Q: The target is a GNAT family N-acetyltransferase from Lactobacillales, and the starting design is an 88-residue minibinder.

Target: MKTFKNYTQVDTEVLREIWNDILVDGVAFPGLDLYSSAAFEIKLAAYDQVDVLLVDDQIAGYYLIKANNEGRASHIANGTYAVNKAFRGQGLINDLVANSIETAKMHGFRGIQFNAVVVENKAAIHTYEKFGFEIVGTIPGGFQVKDGRYVDMHIMYLDLTKTNP

Starting design: MRRLRRRSAEDDELASRLLRLLRALADEFAASPDAEDVDGDGSTLQSIRDFFSPYPERIGVSYDEAADAYRREARRARRERRERRRRR

Predicted complex (target, then binder):
Amino acid sequence: MKTFKNYTQVDTEVLREIWNDILVDGVAFPGLDLYSSAAFEIKLAAYDQVDVLLVDDQIAGYYLIKANNEGRASHIANGTYAVNKAFRGQGLINDLVANSIETAKMHGFRGIQFNAVVVENKAAIHTYEKFGFEIVGTIPGGFQVKDGRYVDMHIMYLDLTKTNP
Amino acid sequence: MRRLRRRSAEDDELASRLLRLLRALADEFAASPDAEDVDGDGSTLQSIRDFFSPYPERIGVSYDEAADAYRREARRARRERRERRRRR
Repeated sequence: MKTFKNYTQVDTEVLREIWNDILVDGVAFPGLDLYSSAAFEIKLAAYDQVDVLLVDDQIAGYYLIKANNEGRASHIANGTYAVNKAFRGQGLINDLVANSIETAKMHGFRGIQFNAVVVENKAAIHTYEKFGFEIVGTIPGGFQVKDGRYVDMHIMYLDLTKTNP
Repeated sequence: MRRLRRRSAEDDELASRLLRLLRALADEFAASPDAEDVDGDGSTLQSIRDFFSPYPERIGVSYDEAADAYRREARRARRERRERRRRR
């Protein structure tokens, strides 16, 4: 059974472990700093919303929503999706993206932007395109993967002012 | 070649000290019923900046993240305090 809930403080350690596992993978998240519990709690507190996906009462993944930029550009959301490695390969990214779009609309965002979608992540790109995200730019060599190669990364965007009610 | 950074126990303690500072500043804002601007006159944000001055790369979060965390926690704490008072 799949359910969503807002993040609560008791979830922090599991969410931190999921995030740090993705950083260790070194192919999707650009950060280099493995989070301590306190640092991760500060990170989560800086977001407008963090929602946790439960599958049979287990944390299977989560998404984070905040303004992508400040001031006059703060009406565009940034979304980040993290899937627990024990639950990968079940299409849960579809559930995370779908729910995050509704969350971004509820917060009054006019669009969602991804800043660093590694071009080698074809499965994620196909998922995002299915939800109506478009590639609006590509940074050549913008991301260094774990094996040391510099690979391209996409900037992708979903216009929420044009999506169905 | 860029490498992942693991935090030392000292770095983890710095992050814990920052978290405690942010909570204390948020509690001060929440307890100040006449304060309207969560950033105030800038002294709260300066306190956060001063924390970063000797430790800019050791904490694992940026100043901007810490400032945003403070603002959101401060607003949430004030809402909860006002709601508890209305139930009386």

How does the binder sit?

A: Every structure and outcome here is computed, and none is measured at the bench. The binder's first and third helices lie against a target helix, with binder Leu18, Leu19, Leu22, Val61 and Ala69 gathered around target Ile42. Binder Arg23, Glu65 and Arg72 form salt bridges with target Glu41, Lys43 and Asp48, respectively. The binder's N-terminal loop runs along target Leu32 to Leu34. Each round starts from the parent, meaning the best design so far.

Q: What does Ala69Lys do?

A: Predicted affinity falls sharply. In the third helix, the binder's alanine nestles against target Ile42, Ala45 and Ala46, and with lysine no reliable binding arrangement emerges. A long, charged side chain probably cannot fit where that methyl group sits.

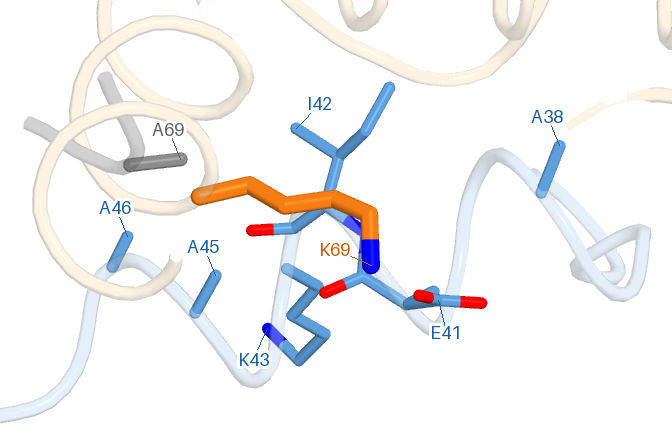
Ala69Lys laid onto the parent's pose, with the old side chain gray, the new one orange and target residues, including Ile42, Ala45 and Ala46, blue. Here and below, any dashes link polar atoms that lie close in one sampled model; only those that persist from model to model count as bonds in the text.

Q: And Leu22Ala?

A: This variant is predicted to bind far more weakly. The first-helix leucine touches target Ile42, and shortening it leaves the binder's placement uncertain. Alanine likely lacks the reach to cover that hydrophobic side chain.

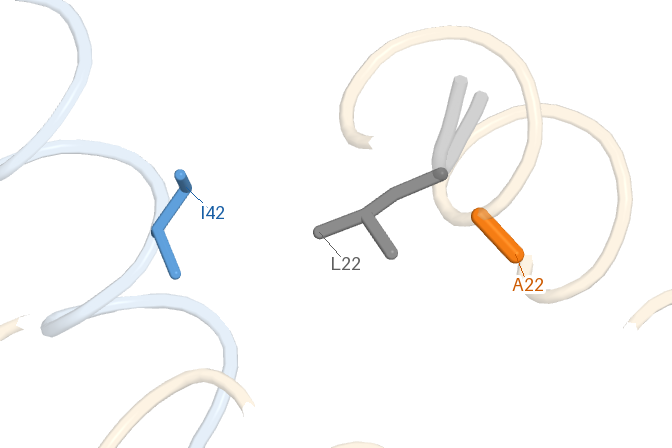
Leu22Ala beside target Ile42.

Q: What about Leu4Phe?

A: The modelled interaction gets much weaker. From the N-terminal loop, the leucine rests on target Leu23, Val24 and Leu32, whereas the phenylalanine variant has no dependable pose. Both residues are hydrophobic, so this patch seems to select for size and shape too.

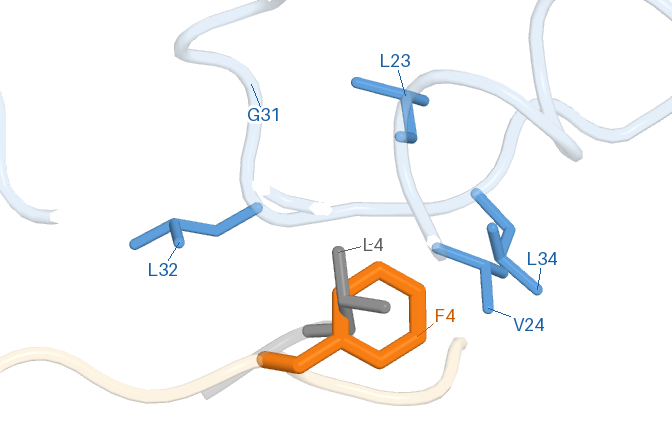
Leu4Phe among target Leu23, Val24, Leu32 and Leu34.

Q: How does Asp12Gly fare?

A: It is predicted to be very harmful. The aspartate, early in the first helix, lies against target Ser36, and with glycine the complex is poorly defined. Losing a polar partner for the serine may matter, as may loosening the helix.

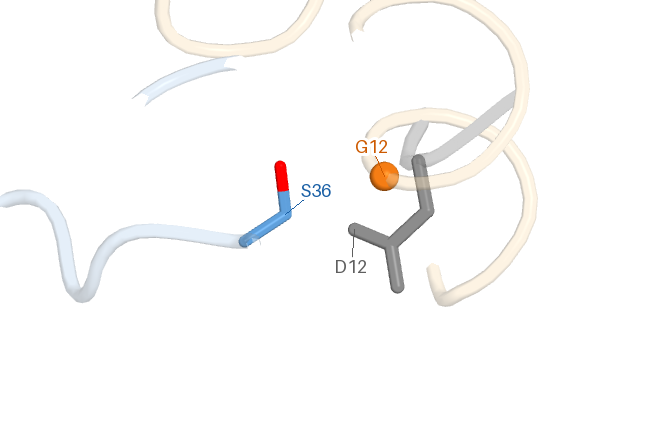
Asp12Gly laid onto the parent's pose, near target Ser36.

Q: What happens with Ala66Pro?

A: Predicted affinity drops steeply. The alanine only grazes target Ile42, yet the proline variant cannot be placed with confidence. Proline lacks a backbone amide hydrogen and may distort the third helix, which carries several interface residues.

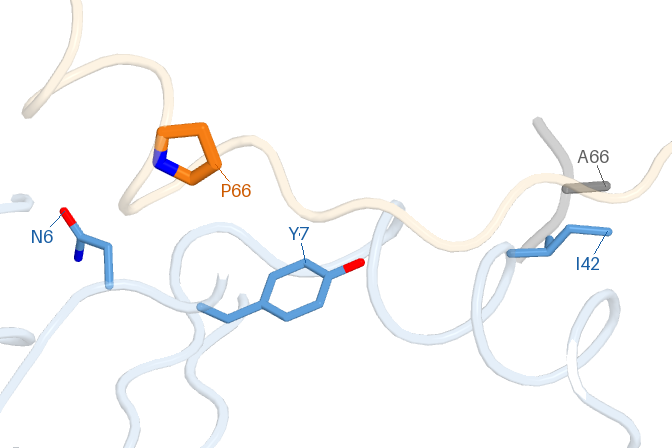
Ala66Pro laid onto the parent's pose, with target Asn6, Tyr7 and Ile42.

Q: And Leu19Ile?

A: Binding is predicted to be much weaker. The first-helix leucine spans target Ala38, Glu41 and Ile42, while its isomer yields no convincing complex. Branching closer to the backbone probably spoils that fit.

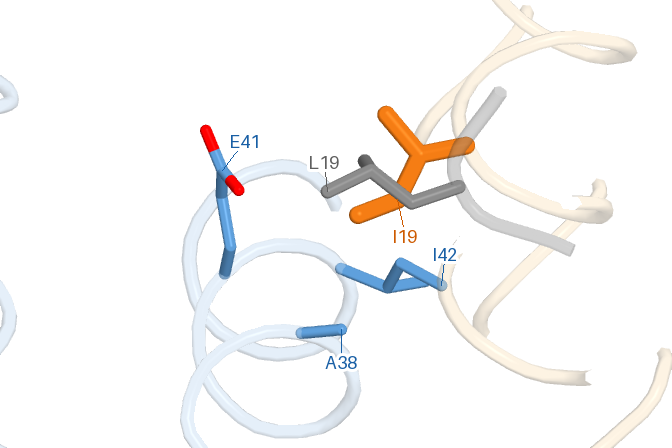
Leu19Ile with target Ala38, Glu41 and Ile42.

Q: What comes of Leu18Trp?

A: The modelled interaction weakens greatly. This neighbouring leucine also meets target Ile42, and with tryptophan the binder has no clear position. The large ring may crowd the cluster around that target residue.

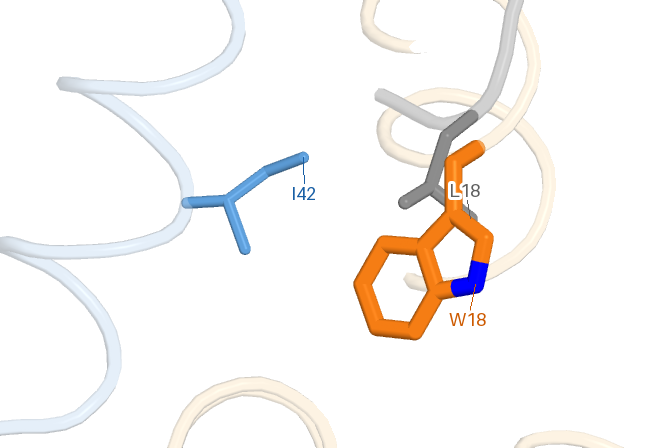
Leu18Trp next to target Ile42.

Q: How about Ala15Gly?

A: The substitution is predicted to do considerable harm. The alanine sits against target Ala39, and the glycine variant finds no settled pose. Glycine removes the contacting methyl group and makes the first helix more flexible, and either could be responsible.

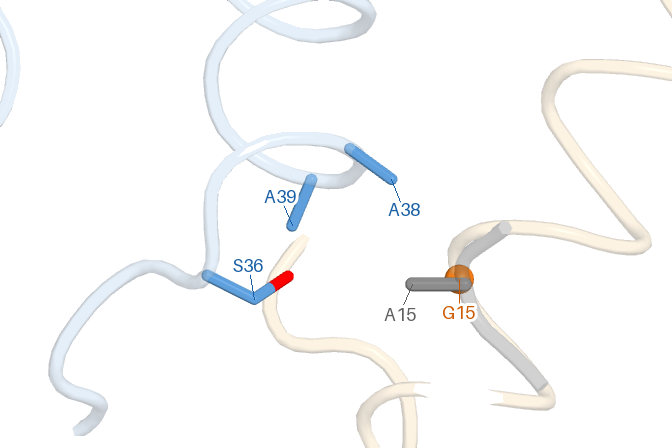
Ala15Gly with target Ser36, Ala38 and Ala39.

Q: What does Asp12Trp do?

A: Predicted affinity falls a long way. The aspartate's contact with target Ser36 gives way to an uncertain complex. Since both glycine and tryptophan do badly, the position may need something particular to aspartate, such as its charge or short polar shape.

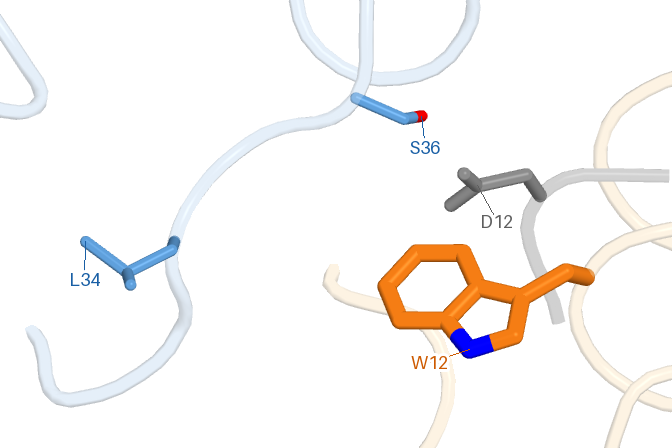
Asp12Trp laid onto the parent's pose, near target Leu34 and Ser36.

Q: And Arg7Val?

A: This design is predicted to bind more tightly, and it becomes the parent. The loop arginine forms a salt bridge with target Asp33, whereas valine lies against target Leu34, Tyr35 and Ser36. Compact nonpolar packing appears to be worth more here than a flexible charge pair.

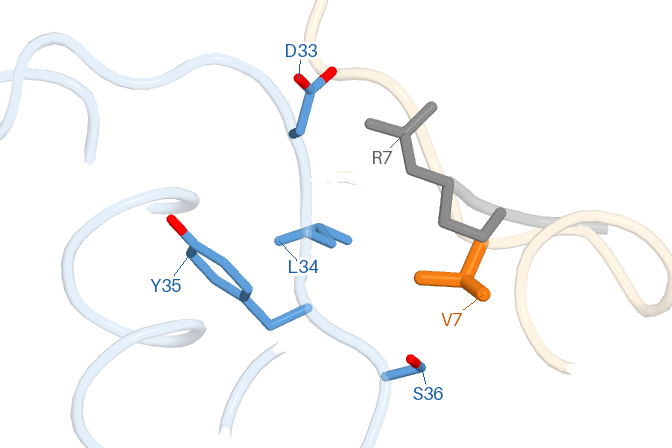
Arg7Val with target Asp33, Leu34, Tyr35 and Ser36.

Q: What about Ala15Phe + Arg23Glu + Gly60Asn?

A: The modelled interaction gets far weaker, with no trustworthy pose. In the parent, binder Ala15 touches target Ala38 and Ala39, binder Arg23 pairs with target Glu41, and the binder's loop residue Gly60 brushes target Tyr35. Phenylalanine could crowd the helices and glutamate could repel Glu41, but this round cannot separate the three effects.

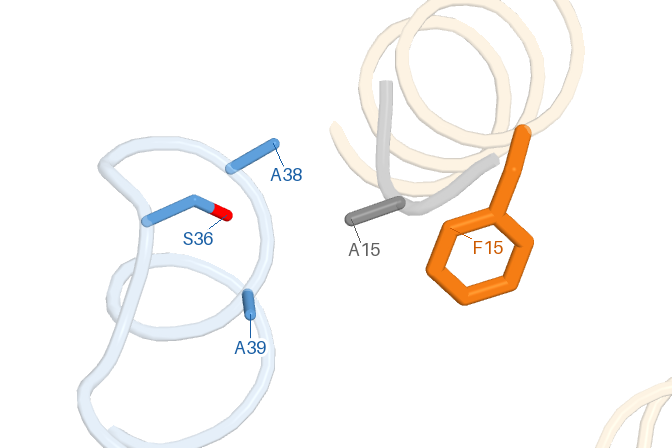
Ala15Phe laid onto the parent's pose, with target Ser36, Ala38 and Ala39.

Q: How does Arg6Tyr fare?

A: Predicted affinity rises, and the substitution is carried forward. Both side chains rest on target Leu34, so the contacts alone do not explain the gain. An aromatic ring may simply offer that leucine a better nonpolar surface.

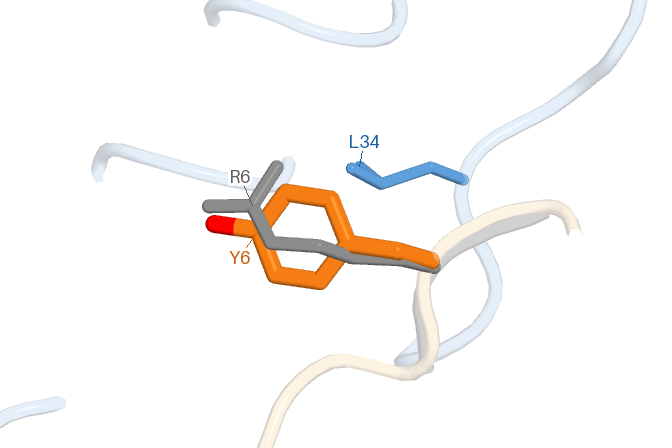
Arg6Tyr beside target Leu34.

Q: What happens with Ala69Ser?

A: It is predicted to bind more weakly. Serine keeps alanine's contacts with target Ala45 and Ala46 but loses Ile42, and a hydrogen bond gained between binder Arg2 and target Tyr150 does not compensate. A hydroxyl probably suits this nonpolar spot poorly.

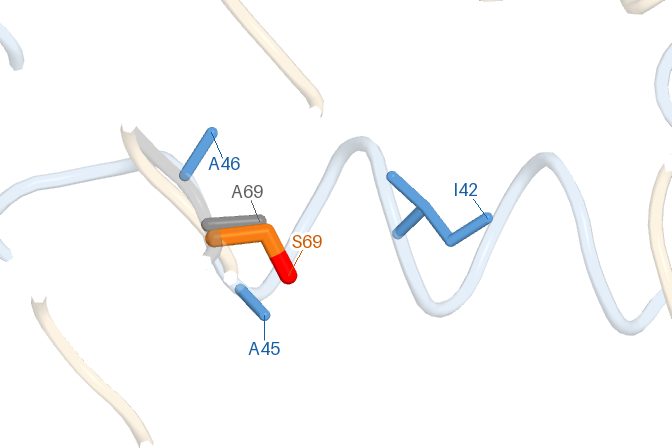
Ala69Ser with target Ile42, Ala45 and Ala46.

Q: And Arg72Lys?

A: The change is predicted to be harmless but no help, so the parent stays. Like arginine, this third-helix lysine touches target Ala46, Tyr47 and Asp48, bonds to the Ala46 backbone and pairs with Asp48. The hydrogen bond to the Tyr47 backbone goes, while binder Asp12 gains one to target Ser36. Either long, positive side chain seems adequate.

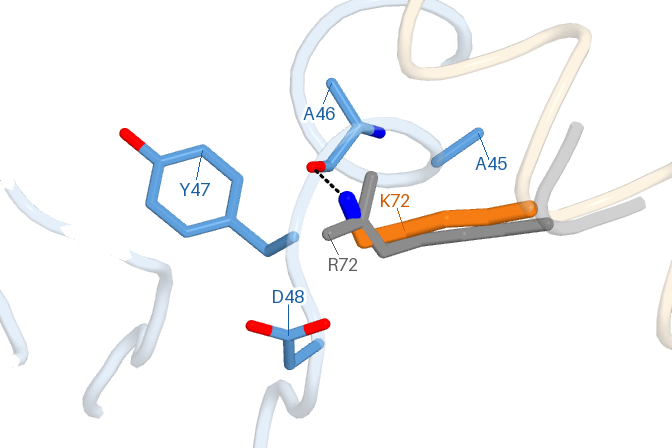
Arg72Lys with target Ala46, Tyr47 and Asp48.

Q: What comes of Ala24Gly + Val61Leu + Glu73Leu?

A: The modelled interaction gets stronger, and all three pass into the parent. At binder loop position 61, leucine keeps valine's contacts with target Ala39 and Ile42 and also reaches Lys43. In the binder's third helix, Glu73 has no lasting partner, whereas Leu73 meets target Ala45. Binder position 24 makes no consistent target contact either way. Broader hydrophobic coverage is a plausible cause, though no substitution is tested alone.

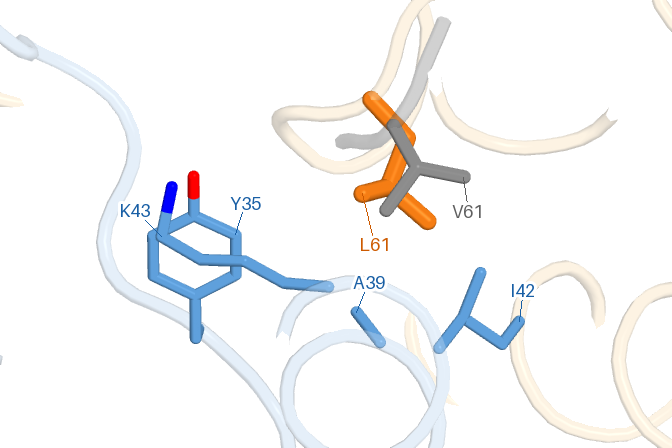
Val61Leu with target Tyr35, Ala39, Ile42 and Lys43.

Q: How about Arg3Asn + Arg5Gln + Ala69Tyr?

A: Together they are predicted to be very harmful. Binder position 3 only skims target Leu32, before and after. Binder Gln5 keeps the backbone hydrogen bonds to target Leu32 and Leu34 but loses arginine's salt bridge to Asp33. Binder Tyr69 stays on target Ala45, leaves Ile42 and Ala46, and hydrogen-bonds to Glu41.

Contacts shift elsewhere too. Binder Val7 trades its packing against target Leu34 and Ser36 for Ala39 and a backbone bond to Leu34, binder Tyr6 gains target Tyr35, and binder Ala15 loses target Ala39. The bulk at position 69 may displace the binder, though the lost charge pair could also contribute.

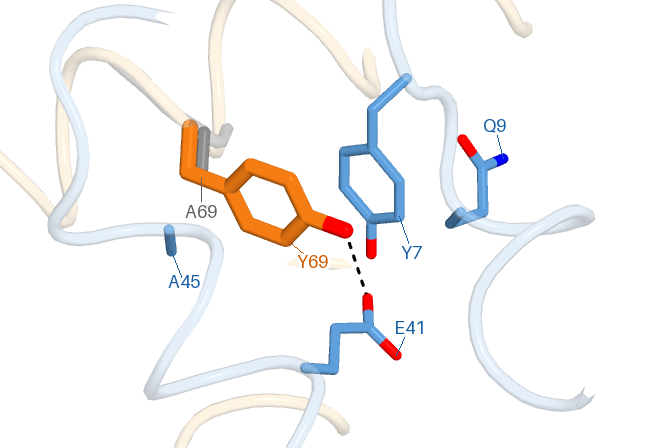
Ala69Tyr, with the parent laid onto the new pose, near target Tyr7, Gln9, Glu41 and Ala45.

Q: What does Ala69Ser do in the current parent?

A: Predicted affinity falls again. This time serine retains the contacts with target Ile42, Ala45 and Ala46 and adds hydrogen bonds to the Ile42 and Ala46 backbone, while binder Leu4 loses target Leu34. The new bonds may not repay the cost of taking a hydroxyl out of water.

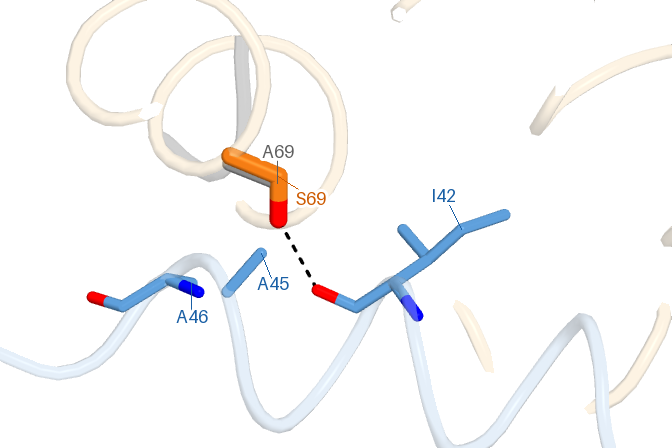
Ala69Ser against target Ile42, Ala45 and Ala46.

Q: And Arg2Gln + Asp12Asn + Ala69Gly?

A: The variant is predicted to bind far more weakly. Binder Gln2 keeps arginine's hydrogen bond to target Gln144 but leans on that residue instead of Leu32. Binder position 12 hardly meets target Ser36 in either form. Binder Gly69 makes only faint contact with target Ile42, Ala45 and Ala46. Losing the methyl group fits this position's earlier sensitivity, but the other substitutions may share the blame.

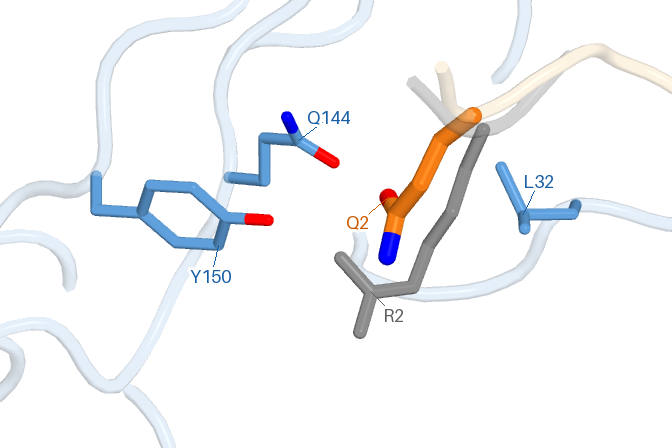
Arg2Gln with target Leu32, Gln144 and Tyr150.

Q: Which design is best overall?

A: It carries Arg6Tyr + Arg7Val + Ala24Gly + Val61Leu + Glu73Leu. It is predicted to bind far more tightly than the starting design, with a confidently modelled interface.

Final design: MRRLRYVSAEDDELASRLLRLLRGLADEFAASPDAEDVDGDGSTLQSIRDFFSPYPERIGLSYDEAADAYRRLARRARRERRERRRRR

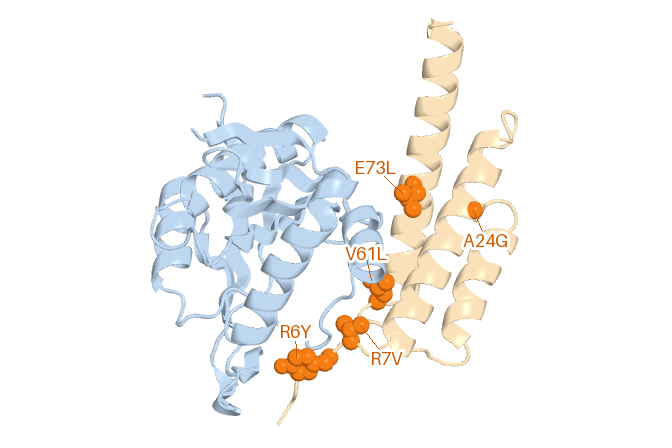
The whole final complex, with the target pale blue, the binder pale orange and side chains that differ from the start as orange spheres.

Q: So what does this target want from a binder?

A: The predictions favor a closely fitted hydrophobic surface around target Ile42 and the nearby alanines. That means leucine at binder positions 18, 19 and 22, and alanine at 15 and 69. Leucines at 61 and 73 extend this surface, although their support comes from a combined change.

Along the target loop from Leu32 to Ser36, they favor binder Leu4, an aromatic Tyr6 and a compact Val7, with Arg5 supplying backbone hydrogen bonds and a salt bridge to target Asp33. The best design also keeps binder Arg23 opposite target Glu41, binder Glu65 opposite target Lys43, and a positive charge at binder position 72 opposite target Asp48, where lysine does about as well as arginine.

They argue against shrinking, enlarging or rebranching the binder's original interface leucines, putting glycine at 15 or proline at 66, and exchanging Asp12 for glycine or tryptophan. At binder position 69, every design with something larger, smaller or more polar than alanine is predicted to bind more weakly.